# Side-chain swaps in a minibinder against a DUF494 family protein

The target is a DUF494 family protein from Chloroflexota.

Target sequence: MIDPITRRIIRFLTESEHLLVPIEELYHSLQSEGLLALTSEETFEQLIVTDERFEVYESLGHSDLFQPAIQAELRSRGLITGPLVMLRERGASSEEIMLDVLLHLEEMNQALETAWQLRPEGNNEIEAELLNLLMMGDILEREIRHAIQNGTVMMEFDVEGVEDTPGPEIQ

Starting binder: MNKRRLRKFQRFLERTVEIVLRVADESGDEEDARELRKRARGADKSLDSIIKLILKHPDLFDEFLERNDDLLDEFDDDN

Predicted structure:
């Protein structure tokens, strides 16, 4: 018998559009349903980390790339995500992994589009940067789709020394 | 995996989050600012997921990063 908390975690991860889900999001979702009232987020994280049904990805936290002052500012805005989790048994093909990256990039491009629509009047600097990032985001989105097509074909045939090795073989 | 190419792509994603937050900060409408900050939080989550997926599966993304390396040159820390 699977306990109710674990069952809800499994259902959430199974129904998620994305492969990786922040443990913080799971915690708050279960709390909003009246669960985990006496369980701290840290204790909840340990329950997940120690359970073999889950694979946990440590947060990058942007700490490798950000100065402490920037990291503190991001944390004050609620932007730092903690560790991520997926169901170990879910598995993912190469195509599913690349599609998830594409979905995330699309979500980021939608955030740029919203910023474009809501941009302040008369700020040429913001306007120019938004246009540049929108253009780049559109290009990179199309490039991921191209990589998915090529990746799928290449993974289907794992062949060394492929193809028309030029004439030396006749020697 | 070429870590310099990945870092350039990561910088682009980070700048995306930052500009959305900057638009929110300069908004004169509290409802718009709130929506933009919500979008920035979603974008930050997406950034983290993208980088972790690439780092776990580098062979799937090496060609993508190589093909777009010149496009991402403005995000190179060593310029």
């Amino acid at each position: 018998m699977i306990d109710p908390i674990t069952r809800r975690i499994i259902r959430f991860l199974t129904e998620s559009e994305h492969l990786l889900v922040p443990i913080e999001e799971l915690y708050h979702s279960l709390q909003s349903e009246g669960l985990l009232a006496l369980t701290s987020e840290e204790t909840f994280e340990q329950l997940i980390v120690t359970d073999e049904r889950f694979e946990v990805y440590e947060s990058l936290g942007h700490s490798d790339l950000f100065q402490p002052a920037i990291q503190a500012e991001l944390r004050s805005r609620g932007l730092i995500t903690g560790p991520l989790v997926m169901l170990r048994e879910r598995g993912a093909s190469s195509e599913e992994i690349m599609l998830d990256v594409l979905l995330h990039l699309e979500e980021m491009n939608q955030a740029l589009e919203t910023a474009w629509q809501l941009r302040p009047e008369g700020n040429n600097e913001i306007e120019a940067e938004l246009l540049n990032l929108l253009m780049m985001g559109d290009i990179l989105e199309r490039e991921i789709r191209h990589a998915i097509q090529n990746g799928t074909v290449m993974m289907e045939f794992d062949v060394e020394g492929v193809e028309d090795t030029p004439g030396p073989e006749i020697q | 995996m070429n870590k310099r190419r990945l870092r350039k792509f990561q910088r682009f994603l980070e700048r995306t989050v930052e500009i959305v937050l900057r638009v929110a900060d300069e908004s004169g409408d509290e409802e718009d600012a709130r929506e933009l900050r919500k979008r920035a939080r979603g974008a930050d989550k997406s950034l983290d997921s993208i980088i972790k997926l690439i780092l776990k599966h580098p062979d799937l993304f090496d060609e993508f990063l190589e093909r777009n390396d010149d496009l991402l040159d403005e995000f190179d820390d060593d310029n």

All structures and effects on binding described here come from computation, not from experiment.

1. Is R67H predicted to make this binder stickier to the target? Result: No, about equally sticky. In binder helix 3, R67 forms a salt bridge with target E143, which the shorter, mostly neutral histidine only grazes. That ion pair therefore seems dispensable. Like any swap that merely ties, this one is dropped, and the starting binder remains the best design so far.

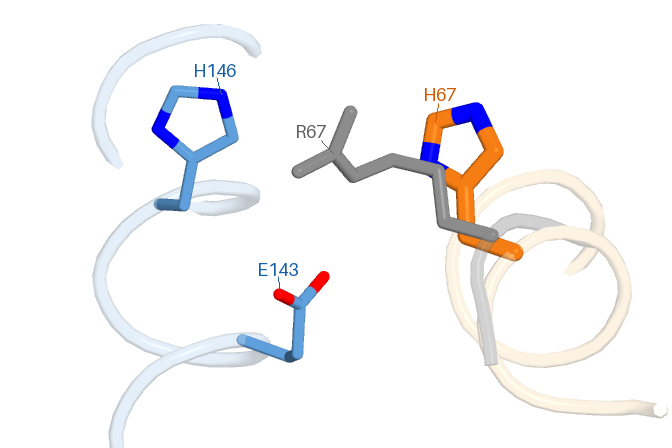
R67H near target E143 and H146, with the old side chain gray, the new one orange and target residues blue. The close-ups each come from a single predicted structure, whose polar contacts are dashed; the text follows the consensus of the predictions, so the two can differ.

2. Does E74N compromise predicted binding relative to the best design so far? Result: No, it matches it. E74, in the loop after binder helix 3, hydrogen-bonds to target N132, whereas the shorter asparagine finds no lasting partner. Elsewhere, binder L47 meets target F66 and binder K52 bonds to the backbone of target Y57, which may offset the loss.

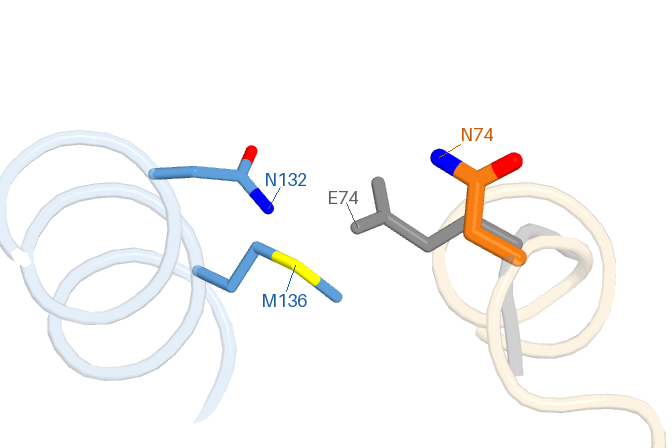
E74N beside target N132 and M136.

3. May I ask whether E35S with F75M is bad news for predicted binding? Result: No, neither good nor bad. In binder helix 2, serine gives up most of the contact that E35 makes with target T114. In the binder's final loop, methionine rests against target M136 just as F75 does, suggesting that this contact needs no aromatic ring.

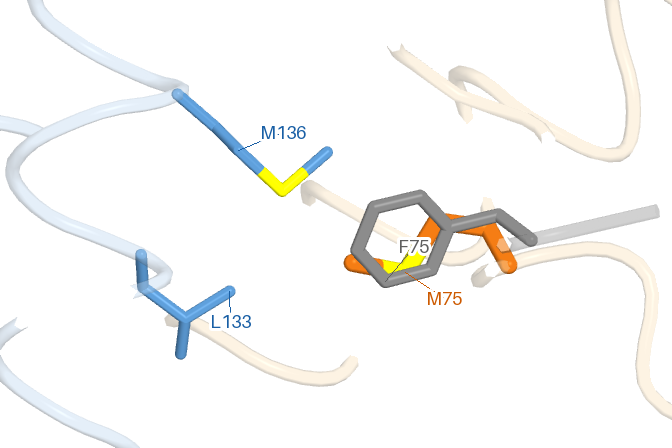
F75M beside target L133 and M136.

4. Are R7Q and L47F together expected to make the binder stickier? Result: No, about equally sticky. In binder helix 1, glutamine settles against target L65, which R7 only brushes. In helix 2, phenylalanine keeps the leucine's contact with target M108 and adds target F66. The salt bridge from binder D25 to target R77 disappears, however, so gains and losses may cancel.

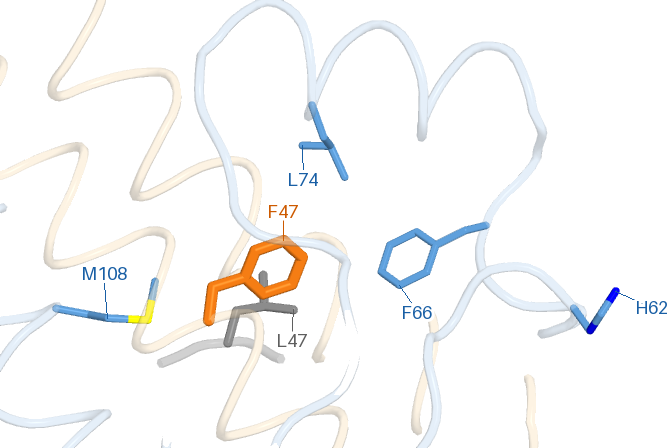
L47F among target H62, F66, L74 and M108.

5. Do S46Q and L47E compromise modelled binding? Result: No, the pair matches the best design so far. Both sit in binder helix 2. Glutamine preserves the serine's hydrogen bonds to target H104 and E107, while glutamate lies against target M108 as the leucine does. Its methylene groups may supply enough nonpolar surface despite the charged tip.

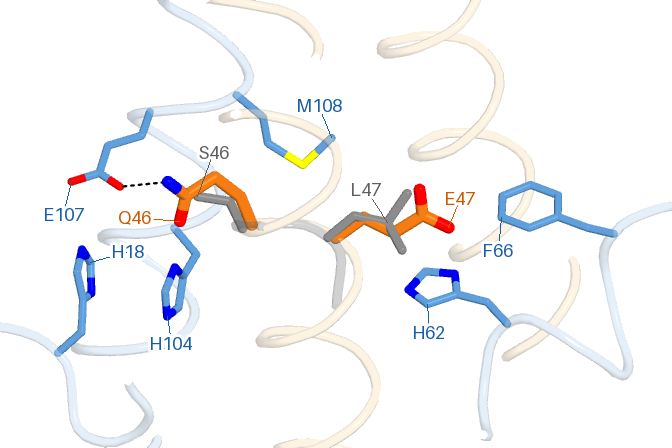
S46Q and L47E near target F66, H104, E107 and M108.

6. Is R7N bad news for predicted binding? Result: No, neither good nor bad. In binder helix 1, arginine skims target L65, and asparagine makes only glancing contact with target L65 and Q67. Together with the glutamine in trial 4, this points to a peripheral position where the choice of polar residue matters little.

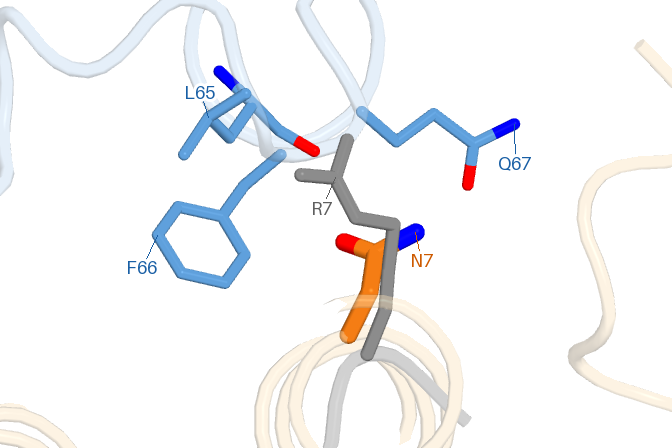
R7N alongside target L65, F66 and Q67.

7. Does R11A make the binder stickier in the model? Result: No, about equally sticky. R11, in binder helix 1, has no stable contact with the target, while the small alanine sits against target Q67. Binder V17 also picks up target L74, and binder K45 loses target P22. The contacts alone do not explain why the additions bring no gain.

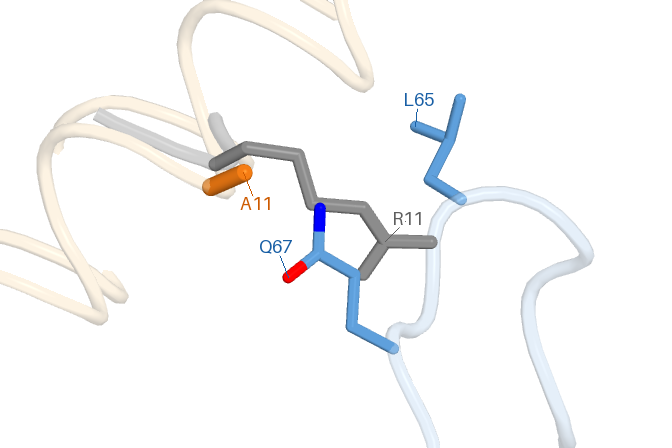
R11A next to target L65 and Q67.

8. Does L71F compromise computed binding? Result: No, it matches the best design so far. From binder helix 3, leucine and phenylalanine both cover target M136, I139 and L140. This hydrophobic patch appears to accept either a branched or an aromatic side chain, and the larger ring reaches no new partner.

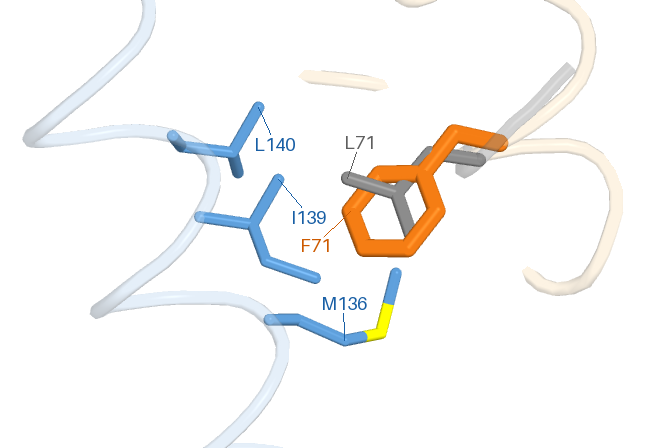
L71F with target M136, I139 and L140.

9. May I ask whether E14M with I51V is bad news for modelled binding? Result: No, neither good nor bad. E14, in binder helix 1, hardly reaches target F66, whereas methionine lies against target F66, I70 and L74. In helix 2, valine keeps the isoleucine's contact with target L60. Methionine looks well suited to its nonpolar neighbours, so the contacts leave this tie unexplained.

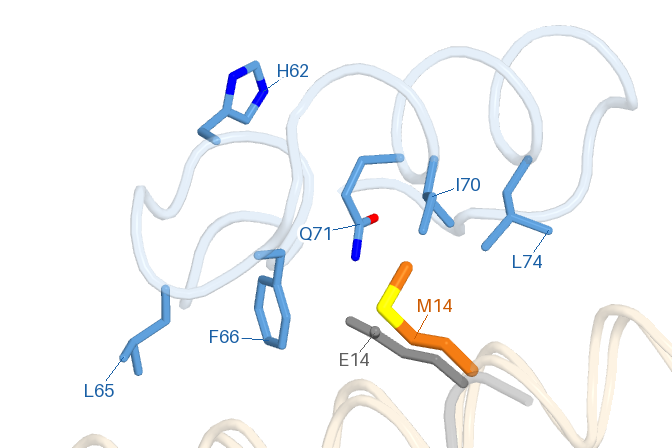
E14M near target F66, I70 and L74.

10. Is I19Y predicted to make the binder stickier? Result: No, about equally sticky. I19, in binder helix 1, contacts target E129, L130 and L133. Tyrosine gives up target L130 but reaches I126 and hydrogen-bonds to E125. Meanwhile, binder K45 loses its salt bridge with target E25, so the new polar contact may simply be part of an even trade.

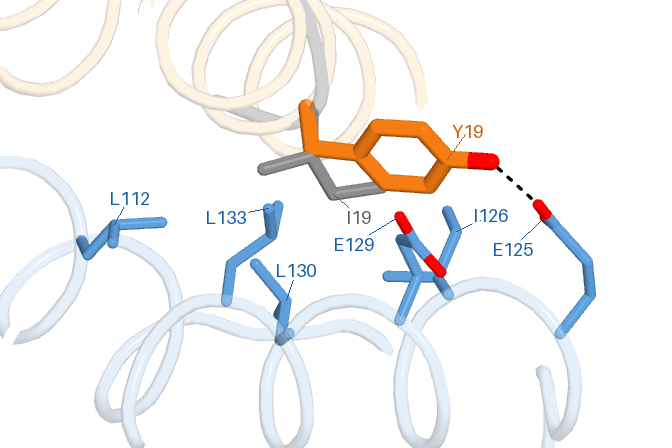
I19Y among target E125, I126, E129, L130 and L133.

11. Does F64W compromise predicted binding? Result: No, it equals the best design so far. F64, in binder helix 3, nestles against target L140, E143 and I144. Tryptophan retains these, reaches target L105 and hydrogen-bonds to the backbone of target L140. There is apparently room for a larger ring, but phenylalanine may already provide most of the useful burial.

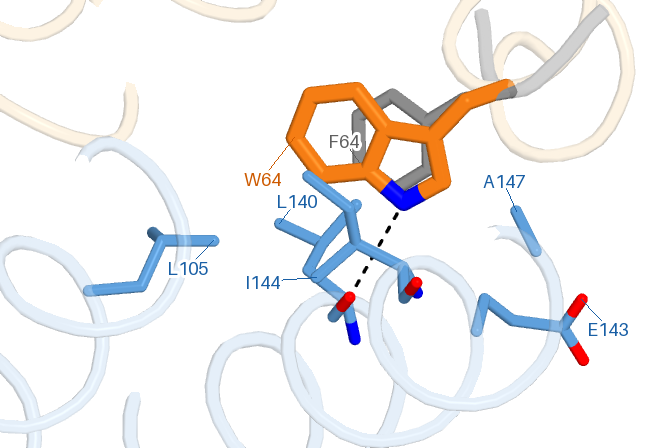
F64W amid target L105, L140, E143 and I144.

12. Is E26Q bad news for computed binding? Result: No, neither good nor bad. At this position in binder helix 1, glutamate and glutamine both hydrogen-bond to target N123. An amide of similar length can stand in for the carboxylate, which suggests that the negative charge is unnecessary. The starting binder is still the best design so far.

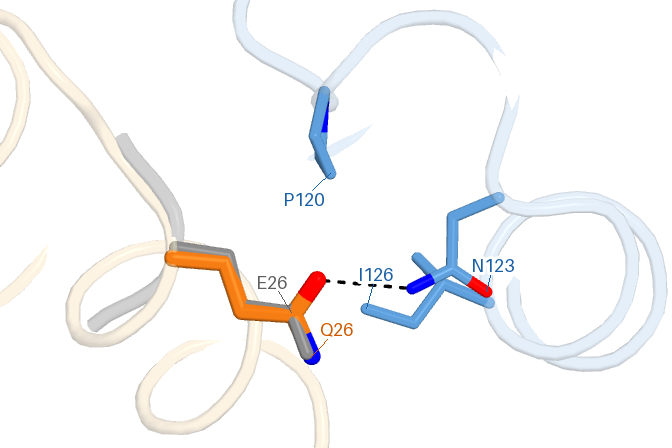
E26Q near target P120, N123 and I126.

13. Is K52Q expected to make the binder stickier? Result: Yes, stickier. K52, in binder helix 2, leans on target Y57 and L60 and hydrogen-bonds to the backbone of target E58. Glutamine keeps the tyrosine contact and the backbone bond but leaves target L60. No added contact explains the gain; one possibility is that a neutral amide costs less to shield from water than a charged lysine. K52Q is carried forward into the best design so far.

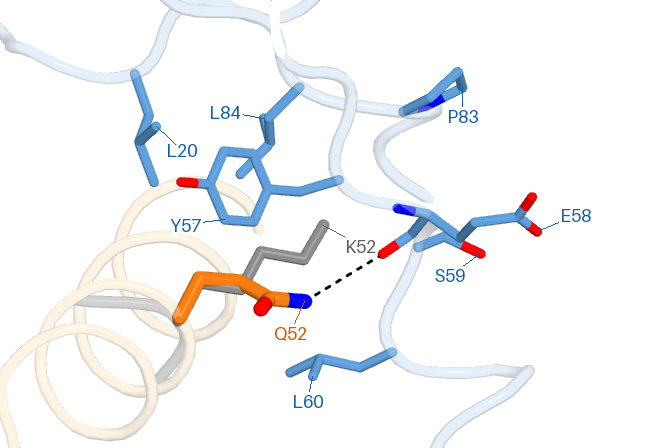
K52Q beside target Y57, E58 and L60.

14. Do the binder swaps D48W and L60I compromise predicted binding? Result: No, they match the best design so far. In helix 2 of the K52Q design, D48 touches target L60, and the much larger tryptophan has the same partner. In binder helix 3, isoleucine preserves the leucine's contacts with target S94, I97 and M98. These unchanged partners fit the tie, and neither swap is kept.

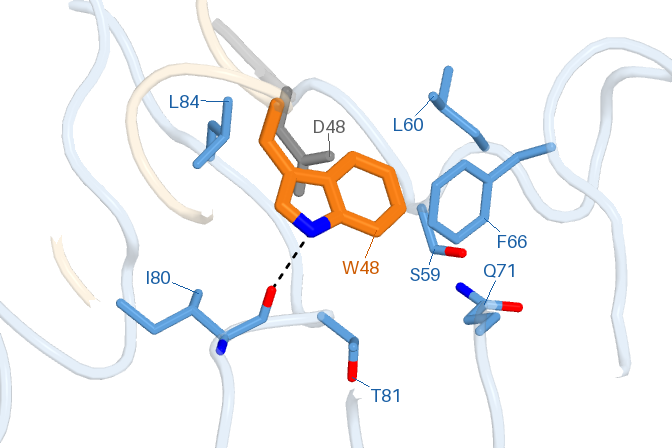
D48W near target L60, F66, T81 and L84.

15. May I ask whether K45N is bad news for predicted binding? Result: No, neither good nor bad. In binder helix 2, asparagine keeps the lysine's contacts with target P22 and T81 but cannot form its salt bridge with target E25. As in trial 1, an ion pair seems to add little, perhaps because water competes well for both charges.

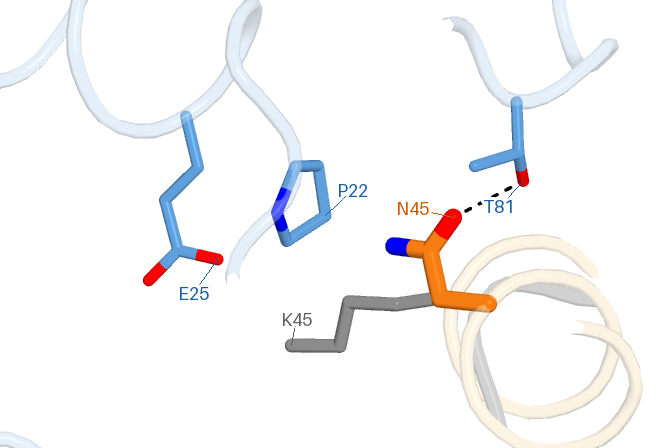
K45N with target P22, E25 and T81.

16. Do R22E and R41K make the binder stickier in the model? Result: No, about equally sticky. In binder helix 1, R22 forms a salt bridge with target E125 and touches I126; glutamate loses both and sits near the like charge of target E129. In helix 2, lysine keeps the salt bridge from R41 to target E24 and the contact with target L79, but loses a hydrogen bond to the backbone of target G78. These changes look unfavourable and do not account for the tie.

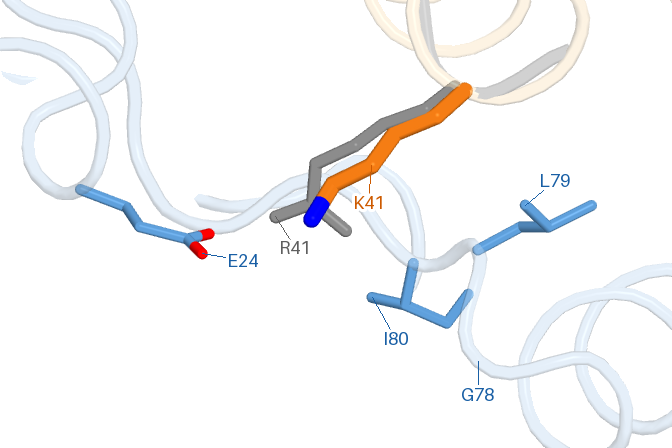
R41K beside target E24, G78 and L79.

17. Do the binder swaps D48H and L60D compromise predicted binding relative to the best design so far? Result: No, they are an improvement. In binder helix 2, histidine keeps the aspartate's contact with target L60 and adds target T81. In helix 3, aspartate gives up the leucine's contacts with target I97 and M98 but hydrogen-bonds to target S94, while binder L53 now reaches target I97. Since tryptophan and isoleucine only tie in trial 14, these sites may prefer well-placed polar groups to hydrophobic bulk. Neither swap is tested alone, so the credit belongs to the pair, and both are kept.

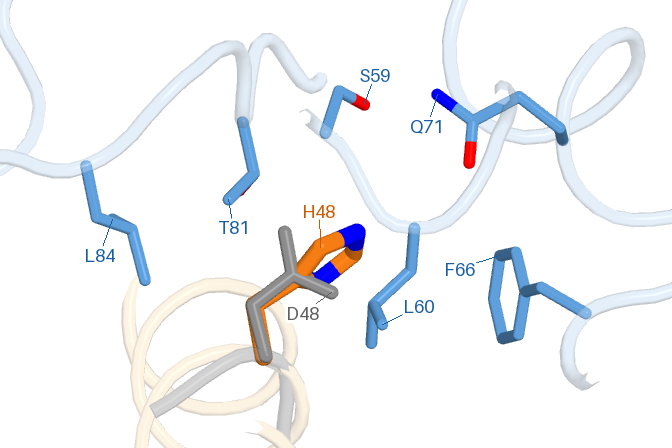
D48H near target L60, F66, T81 and L84.

The best design overall carries K52Q, D48H and L60D, and is predicted to bind better than the starting binder.

Final binder: MNKRRLRKFQRFLERTVEIVLRVADESGDEEDARELRKRARGADKSLHSIIQLILKHPDDFDEFLERNDDLLDEFDDDN

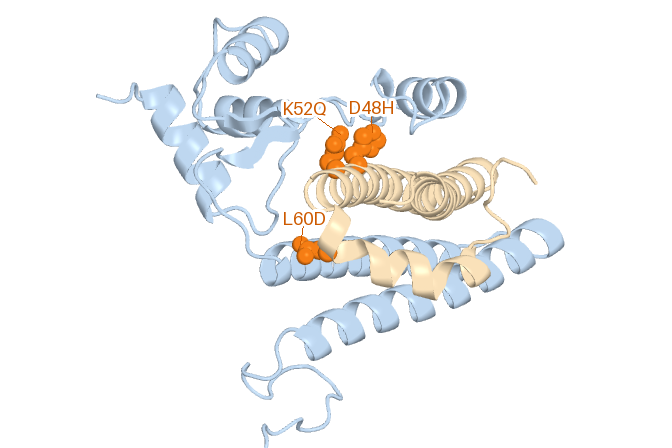
The final complex, with the target pale blue, the binder pale orange and the side chains changed by D48H, K52Q and L60D as orange spheres.

The predictions favor a binder that keeps a broad hydrophobic face. Binder F9, F12, I19, F64 and L71 cover the target helix that includes L133, M136 and L140. Binder L13, T16 and L47 gather around target M108, while binder I50, L53 and F61 meet target V101. Most of these positions are never swapped, so their importance is inferred from contacts.

Around that face, the predictions favor specific polar side chains on the binder: glutamine at 52, bonding to the backbone of target E58, and histidine at 48, against target L60 and T81, together with aspartate at 60, bonding to target S94. Binder positions 26 and 46 keep their hydrogen bonds with either the original residue or glutamine.

No trial clearly weakens predicted binding, so the things to avoid are unproductive strategies. Larger aromatic residues at binder 19, 64 and 71 bring no predicted gain, and the salt bridges from binder 22, 45 and 67 appear too dispensable to design around. Avoid judging a swap by its added contacts alone, since K52Q improves predicted binding without gaining any.